Q: A phenylalanine juts from a helix of the DNA polymerase beta domain protein region of Cyanobacterium aponinum, with other aromatic rings beside it. What does this target want from a nanobody?

The target is: MTTEDIYIKYWQNKIIQQKQKNLEEKKKAREVLNKIKQVLIEEFSVNKIILFGSLLTDKFDEESDIDLAVEGIKKSDFFHAFAVVNDLGIKYMVDLKPLEDLEPYFLEKVLKKGECIYEKN

The starting nanobody is: QVQLQESGGGLVQAGGSLRLSCAASERTFSFHIMGWYRQAPGKEREFVATIFKGGFILYADSVKGRFTISRDNAKNTVYLQMNSLKPEDTAVYYCAAYQSRSGGSDTYWGQGTQVTVSS

Computed backbone of the complex, before any changes:
Amino acid sequence: MTTEDIYIKYWQNKIIQQKQKNLEEKKKAREVLNKIKQVLIEEFSVNKIILFGSLLTDKFDEESDIDLAVEGIKKSDFFHAFAVVNDLGIKYMVDLKPLEDLEPYFLEKVLKKGECIYEKN
Amino acid sequence: QVQLQESGGGLVQAGGSLRLSCAASERTFSFHIMGWYRQAPGKEREFVATIFKGGFILYADSVKGRFTISRDNAKNTVYLQMNSLKPEDTAVYYCAAYQSRSGGSDTYWGQGTQVTVSS
Repeated sequence: MTTEDIYIKYWQNKIIQQKQKNLEEKKKAREVLNKIKQVLIEEFSVNKIILFGSLLTDKFDEESDIDLAVEGIKKSDFFHAFAVVNDLGIKYMVDLKPLEDLEPYFLEKVLKKGECIYEKN
Repeated sequence: QVQLQESGGGLVQAGGSLRLSCAASERTFSFHIMGWYRQAPGKEREFVATIFKGGFILYADSVKGRFTISRDNAKNTVYLQMNSLKPEDTAVYYCAAYQSRSGGSDTYWGQGTQVTVSS
């Protein structure tokens, strides 16, 4: 085993360890997401919740936010909804955005690449 | 303890302009979301504008196109530029902020600044 082989193995192990940490963080975030969803439905009567951002990728980690676009919260209530969701005592900051007020290009990305986790019948 | 202080209110003629400022007492404190609300005599407090740390902005329909919210993250300060003022804009204007989870979970309100628009 050459010196270069030892360095390559060390770096490969570091990458594997980080990927495993990220998978664990995604699982934790998904479990917490159910609590966030319930509060949005029950307290704010939202019509639709779309998950987007890094939680849908392999790059979600301990410092990542949970990105949600929601339909059905009045602009006047949005600051309150943001505060209530982030006061649930969860590890992650929830970056809550109103679906109705997204810029057209960004809205298209959210609808195309996002995961709808709730829609009212 | 973080405190918010509004300034820049006053008396102005209809069609005029004012610029409100809201400064946090602690400049290293990060606010994820900041905003402006107003309350006219005999009315409930109403939403004016909100700005997110990343620059996303919301306006009440009644002020869109006339008011501009902005923030200076280095100074922990939010501004409200009010143009084309109308008598209906007369109110006490309040600053609000929500601190990030790294500094604790709290909502802060300022003491308010009076804006009076004469016809």

A: That residue is target Phe79, initially touched by binder Ile33, Ala96, Tyr98 and Thr107. Numbering is sequential along each chain, not by antibody convention. However plausible, all structures and binding effects here are computed rather than measured.

Q: The first round changes binder Phe52 to Glu and Leu58 to Phe in CDR2, and Arg101 to Met in CDR3. What happens?

A: Predicted affinity decreases. Glu52 trades contact with target Phe78 and Phe82 for a salt bridge to Lys97, but lies near the negative Asp95, which may offset the gain. Phe58 keeps leucine's partners, and binder position 101 has no steady contact either way.

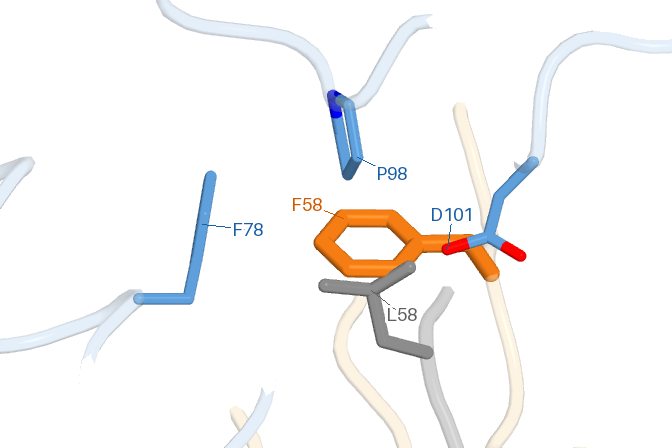
Leu58 to Phe, old side chain gray and new orange, with target Phe78, Pro98 and Asp101 in blue. Only one of the repeated predictions is pictured each time, with dashes for its possible hydrogen bonds; the discussion ignores those that don't recur across predictions.

Q: What about Phe52 to Arg, Tyr59 to Gly and Arg101 to His?

A: This is expected to be a much weaker binder, with no reliable pose. Arginine may sit poorly between the target's phenylalanines and its positive Lys97, though the substitutions cannot be separated.

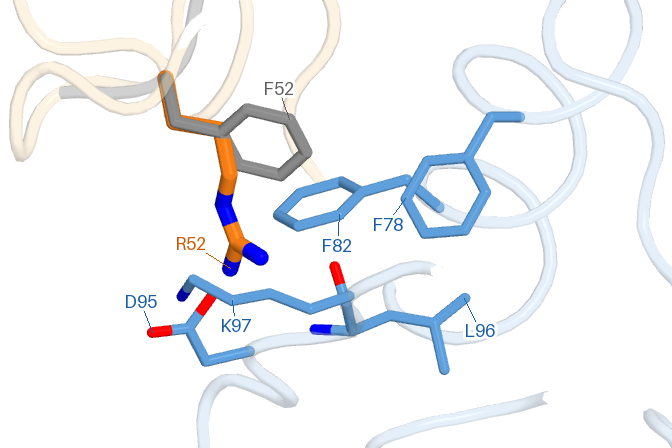
Phe52 to Arg, laid onto the earlier pose, near target Phe78, Phe82, Asp95 and Lys97.

Q: And Tyr98 to Arg, Ser100 to Arg and Arg101 to Gly, all in CDR3?

A: Predicted affinity decreases sharply, and the binder's placement becomes uncertain. Tyr98 lies across target Phe79, Phe82 and Ala83, hydrogen bonding to Asp87 and the Asn86 backbone, so its removal is a plausible cause.

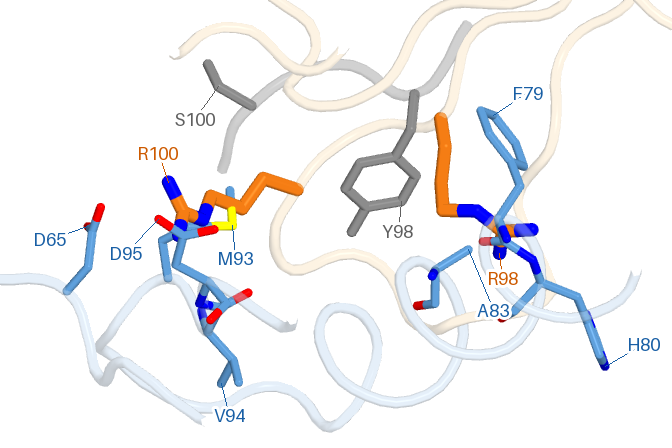
Tyr98 to Arg and Ser100 to Arg, laid onto the earlier pose, near target Phe79, Ala83 and Met93.

Q: How do Phe56 to His, Arg101 to Val and Thr107 to Tyr fare?

A: They are computed to be strongly unfavorable. Phe56 in CDR2 rests against target Lys97, Pro98, Asp101 and Leu102. The more polar histidine might cover that patch less well, but no dependable pose shows it.

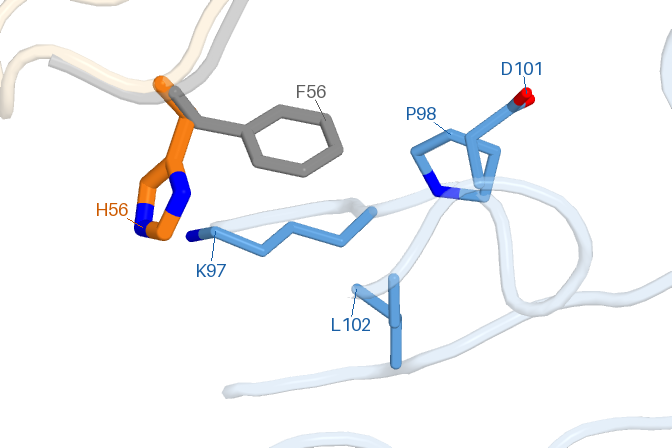
Phe56 to His, laid onto the earlier pose, near target Lys97, Pro98, Asp101 and Leu102.

Q: Suppose we take just Tyr98 to Arg and Arg101 to Gly?

A: The pair is predicted to bind far more weakly, again without a settled pose. Keeping Ser100 is no rescue, and since Arg101 has no steady contact, suspicion falls on replacing the tyrosine.

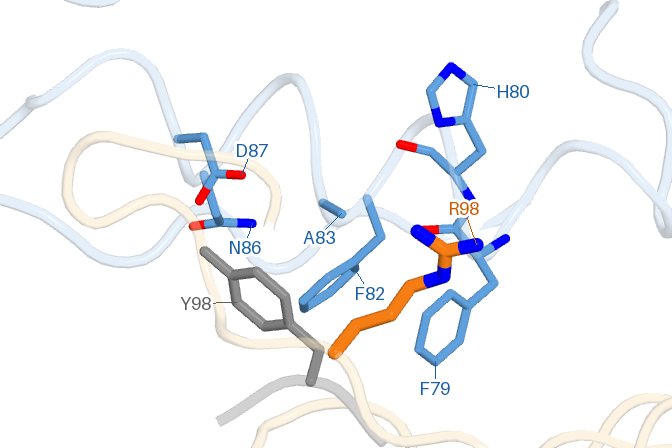
Tyr98 to Arg, laid onto the earlier pose, near target Phe79, Phe82, Asn86 and Asp87.

Q: What of Phe52 to Tyr, Ala96 to Ser and Tyr98 to Phe?

A: They are expected to hurt badly, leaving no trustworthy pose. The round adds hydroxyls beside the target's phenylalanines and removes one near its Asp87, possibly putting polarity where it is least useful.

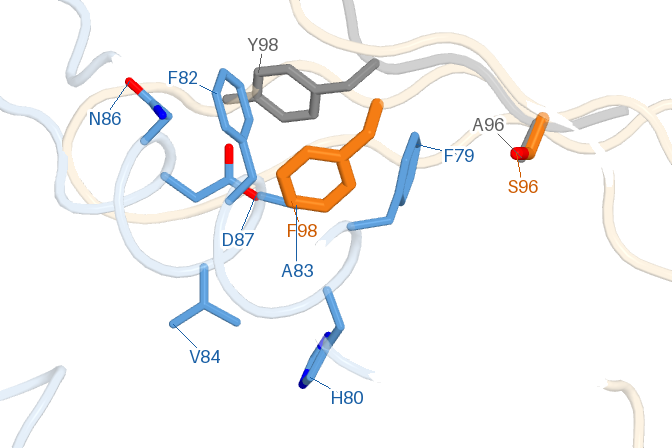
Tyr98 to Phe and Ala96 to Ser, laid onto the earlier pose, near target Phe79, Phe82 and Asp87.

Q: And Tyr59 to Gln in CDR2 with Gly103 to Thr in CDR3?

A: Predicted affinity increases, and this replaces the starting nanobody as the working design. Position 59 keeps its backbone hydrogen bond to target Lys75, while 103 still has no steady partner. The contacts do not explain the gain.

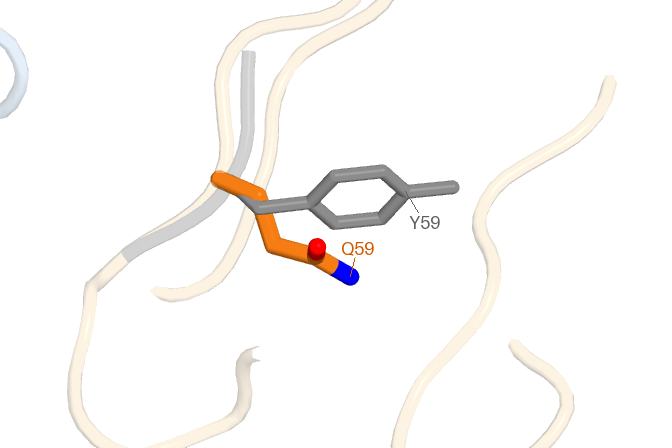
Tyr59 to Gln, with no target residue close enough to draw.

Q: From there, what do Ile33 to Met in CDR1 and Ser105 to Gly in CDR3 do?

A: They are computed to be very unfavorable. Met33 still touches target Phe79 and Phe82, and Gly105 bonds to target Asp87 through its backbone, replacing serine's hydrogen bond. The cost may lie elsewhere: binder His32 leaves target Phe82, and Tyr98 loses its bond to target Asn86.

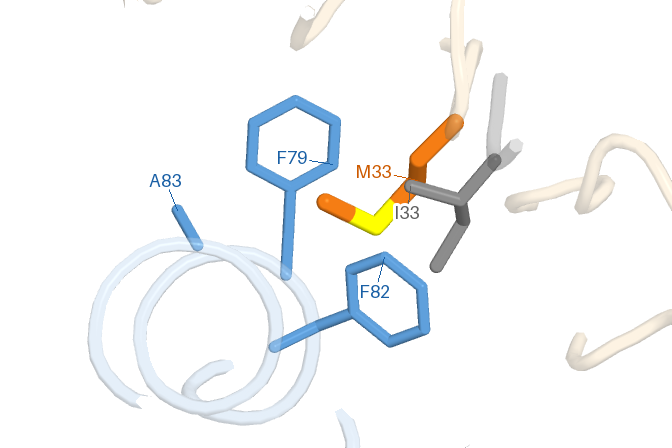
Ile33 to Met beside target Phe79, Phe82 and Ala83.

Q: How about Phe52 to Asp with Tyr98 to Arg?

A: Predicted affinity decreases steeply despite new salt bridges, from Asp52 to target Lys97 and Arg98 to target Asp87. Apparently these cannot repay losing both rings and the hydrogen bonds of binder Tyr98 and Ser105. Asp52 also sits near target Asp95, a like charge.

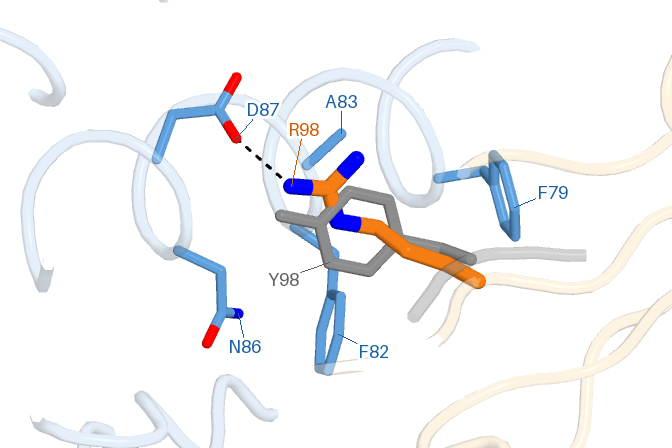
Tyr98 to Arg beside target Phe79, Phe82, Ala83 and Asp87.

Q: What follows from His32 to Met, Asp106 to His and Thr107 to Tyr?

A: The variant is expected to be a far weaker binder. Met32 retains target Phe82 and Met93, His106 settles against target Asp87, and Tyr107 extends from target Phe79 to Ala83. Yet Tyr98's bond to target Asn86 disappears, perhaps because the added bulk disturbs CDR3.

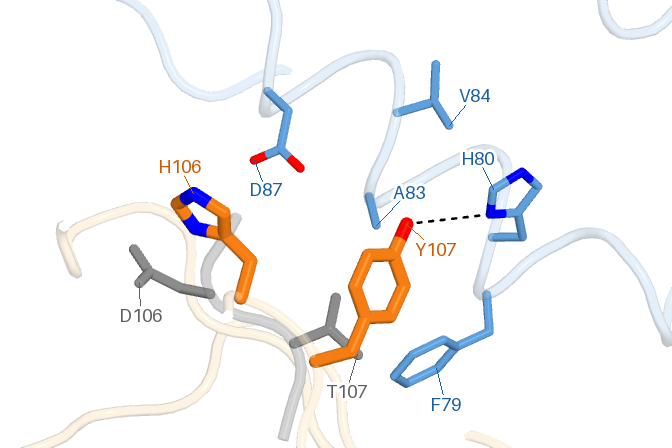
Thr107 to Tyr and Asp106 to His beside target Phe79, Ala83 and Asp87.

Q: And His32 to Asn, Ile33 to Met and Gly104 to Val?

A: These are expected to hurt greatly. Both CDR1 positions keep their partners, and 104 makes no lasting contact. Binder Tyr98, however, loses its bond to target Asn86 and its packing against Asp87, suggesting an indirect cost.

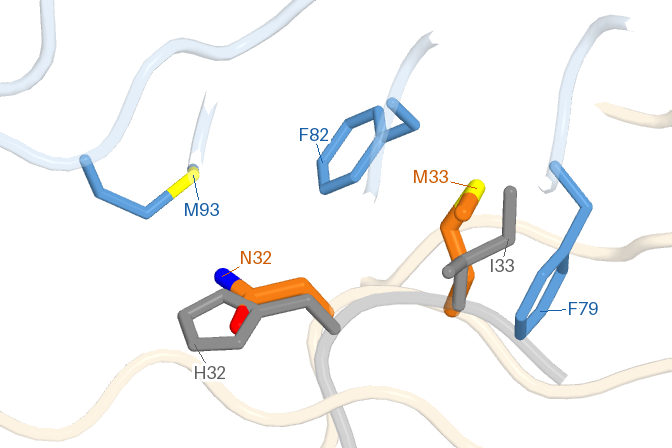
His32 to Asn and Ile33 to Met beside target Phe79, Phe82 and Met93.

Q: What about Ala96 to Ser with Tyr98 to Leu?

A: This is predicted to bind much more weakly, and the pose shifts. Ser96 stays against target Phe79. Leu98 keeps the nonpolar contacts but cannot make tyrosine's hydrogen bonds, and Ser105 loses its bond to target Asp87. Hydrophobicity alone seems insufficient at 98.

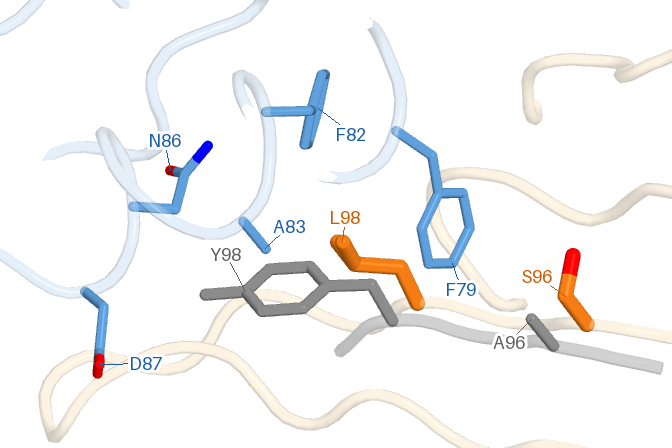
Tyr98 to Leu and Ala96 to Ser beside target Phe79, Phe82, Asn86 and Asp87.

Q: How do Ile33 to Phe and Ser102 to Thr turn out?

A: They are computed to be highly unfavorable, with no convincing pose. Ser102 has no steady partner, so a reasonable guess is that a rigid ring at 33 crowds target Phe79 and Phe82.

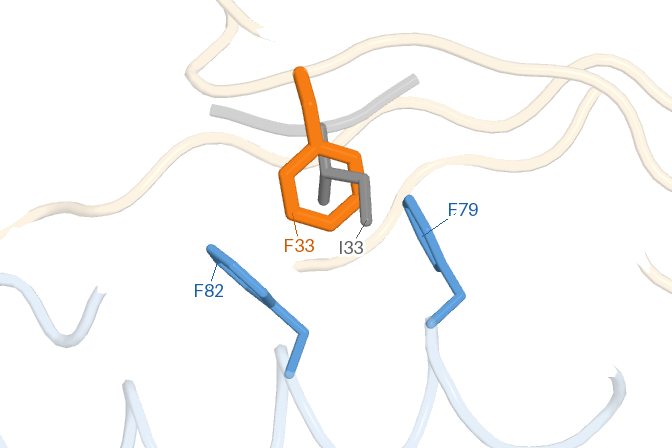
Ile33 to Phe beside target Phe79 and Phe82.

Q: And Ser100 to Lys, Ser102 to Gly and Ser105 to Gly?

A: The result is predicted to bind more tightly and becomes the working design. Where serine only grazes the target, Lys100 lies against Asn86 and Met93 and hydrogen bonds to the backbones of Asn86 and Ile90. Its long chain and amine are well suited to reaching carbonyls.

Gly102 brushes target Ile90 and Lys91, and Gly105's backbone bonds to target Asp87, though Tyr98 no longer rests there. Binder Thr103 now forms backbone bonds with target Gly89 and Ile90. The glycines may let CDR3 bend toward this loop, but credit belongs to the set.

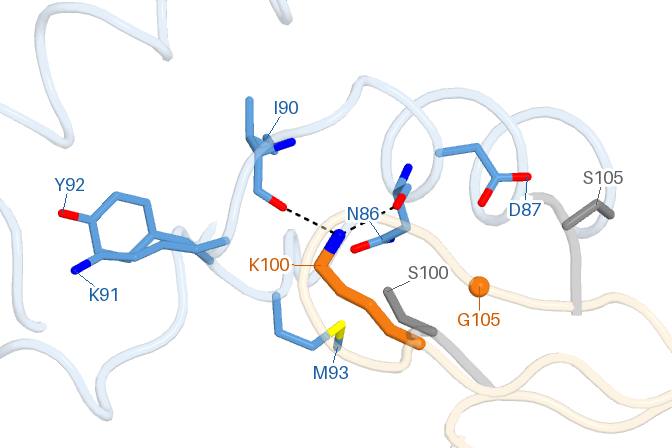
Ser100 to Lys and Ser105 to Gly beside target Asn86, Asp87, Ile90 and Met93.

Q: What comes of Ile33 to Met, Phe52 to Asp and Ile57 to Ala?

A: Predicted affinity increases, and all three join the working design. Met33 reaches target Phe78 as well as Phe79 and Phe82. Asp52 exchanges ring packing for a salt bridge with target Lys97, despite nearby Asp95. Binder Thr50 gains target Phe79, while 57 remains without steady contact.

Methionine may fill space the ring vacates. Met33 and Asp52 each appear in unfavorable rounds too, so their value seems to depend on context.

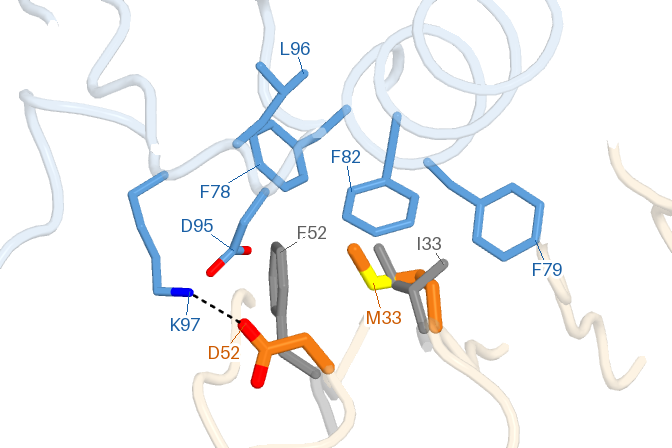
Phe52 to Asp and Ile33 to Met beside target Phe78, Phe79, Phe82, Asp95 and Lys97.

Q: What about His32 to Trp, Thr50 to Ile and Asp52 to Arg?

A: This is expected to be a much weaker binder, and it cannot be placed reliably. Reversing the charge facing target Lys97 would forfeit the salt bridge, and larger side chains at 32 and 50 may crowd the target's Phe82 and Phe79.

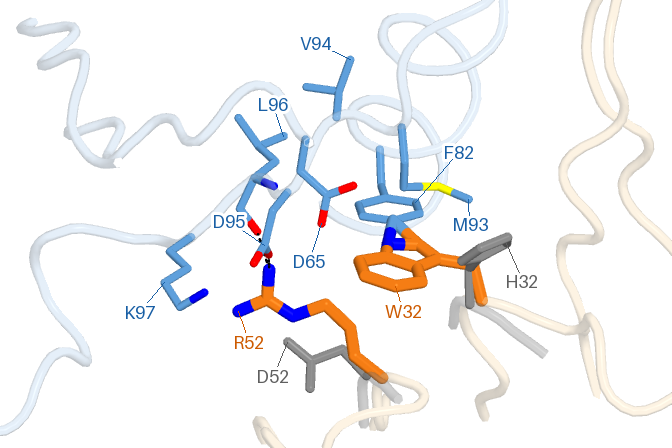
Asp52 to Arg and His32 to Trp beside target Phe82, Met93, Asp95 and Lys97.

Q: And Ala96 to Tyr, Tyr98 to Leu and Thr103 to Ile?

A: Predicted affinity decreases. Tyr96 still touches target Phe79, but Leu98 loses target Asn86, and Ile103 keeps the backbone bond to target Gly89 while dropping that to Ile90. Binder His32, Met33 and Thr50 also lose aromatic contacts, which gains at target Lys75 and Ser76 apparently cannot offset.

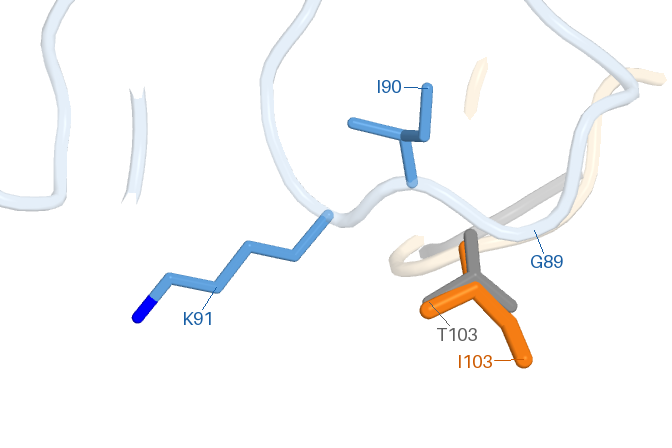
Thr103 to Ile beside target Gly89, Ile90 and Lys91.

Q: How do Leu58 to Gly, Gly102 to Tyr and Thr103 to Ala fare?

A: They are expected to hurt. Gly58 abandons target Phe78, Pro98 and Asp101, and Ala103 merely skims target Ile90, its backbone bonds gone. Gln59 loses its bond to target Lys75, and Tyr98's bond switches from target Asn86 to Asp87. Tyr102 gains packing and a backbone bond with target Lys91, seemingly too little compensation.

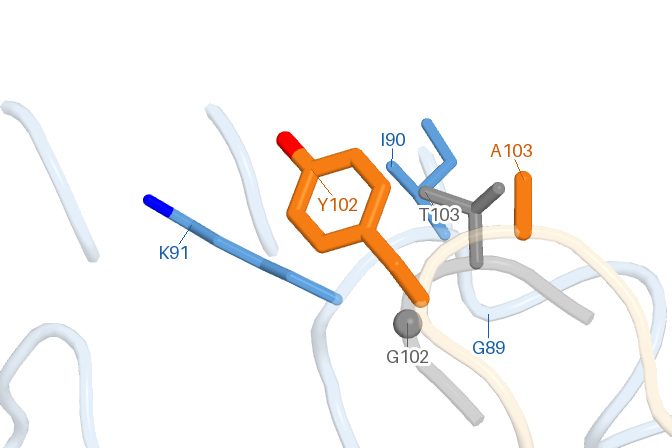
Thr103 to Ala and Gly102 to Tyr beside target Gly89, Ile90 and Lys91.

Q: What of Phe56 to Tyr with Tyr98 to Ala?

A: The pair is computed to be strongly unfavorable. Tyr56 loses target Pro98 and Asp101, and Ala98 falls short of target Ala83 and Asn86. The reduced coverage probably outweighs a new backbone bond from Gly105 to target Asn86.

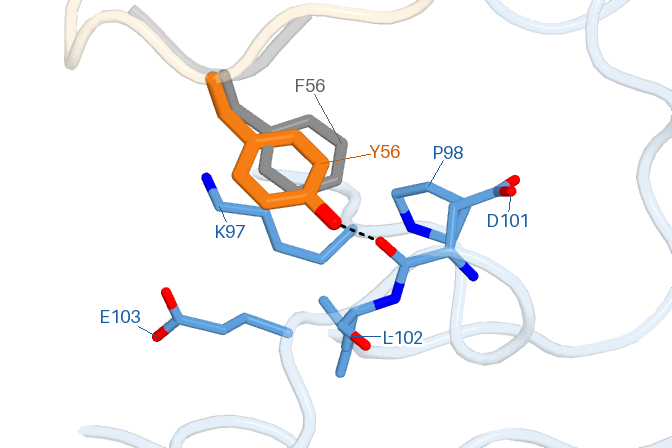
Phe56 to Tyr beside target Lys97, Pro98, Asp101 and Leu102.

Q: Which design is best overall?

A: The working design, carrying Ile33 to Met, Phe52 to Asp, Ile57 to Ala, Tyr59 to Gln, Ser100 to Lys, Ser102 to Gly, Gly103 to Thr and Ser105 to Gly. It is predicted to bind far more tightly than the start, with a confidently modelled interface.

Its sequence is: QVQLQESGGGLVQAGGSLRLSCAASERTFSFHMMGWYRQAPGKEREFVATIDKGGFALQADSVKGRFTISRDNAKNTVYLQMNSLKPEDTAVYYCAAYQKRGTGGDTYWGQGTQVTVSS

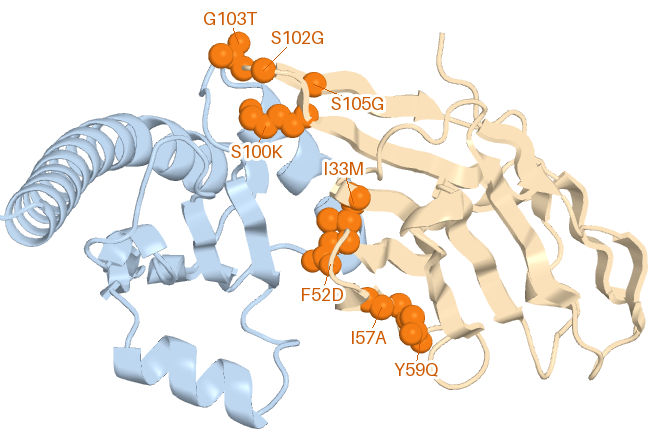
The final complex, target pale blue and binder pale orange, with side chains that differ from the start as orange spheres.

Q: So what does this target want?

A: The predictions favor close, largely nonpolar coverage of target Phe78, Phe79 and Phe82 by binder Met33, Leu58, Ala96 and Tyr98, with Phe56 against target Pro98. Tyrosine at 98 offers both a ring and a hydrogen bond, and every round replacing it is unfavorable, though always alongside other substitutions.

Around that core, they favor Lys100 and Thr103 in a glycine-rich CDR3, bonding to the target backbone at Asn86, Gly89 and Ile90. Acidic side chains meet the target's lysines: binder Asp61 faces Lys75, and Asp52, when accompanied by Met33 and Ala57, faces Lys97.

They disfavor combinations that put arginine at binder position 52 or 98, large aromatics at 32, 33, 96 or 107, or glycine at 58. New contacts seem to count for little when the existing packing and hydrogen bonds are given up to make them.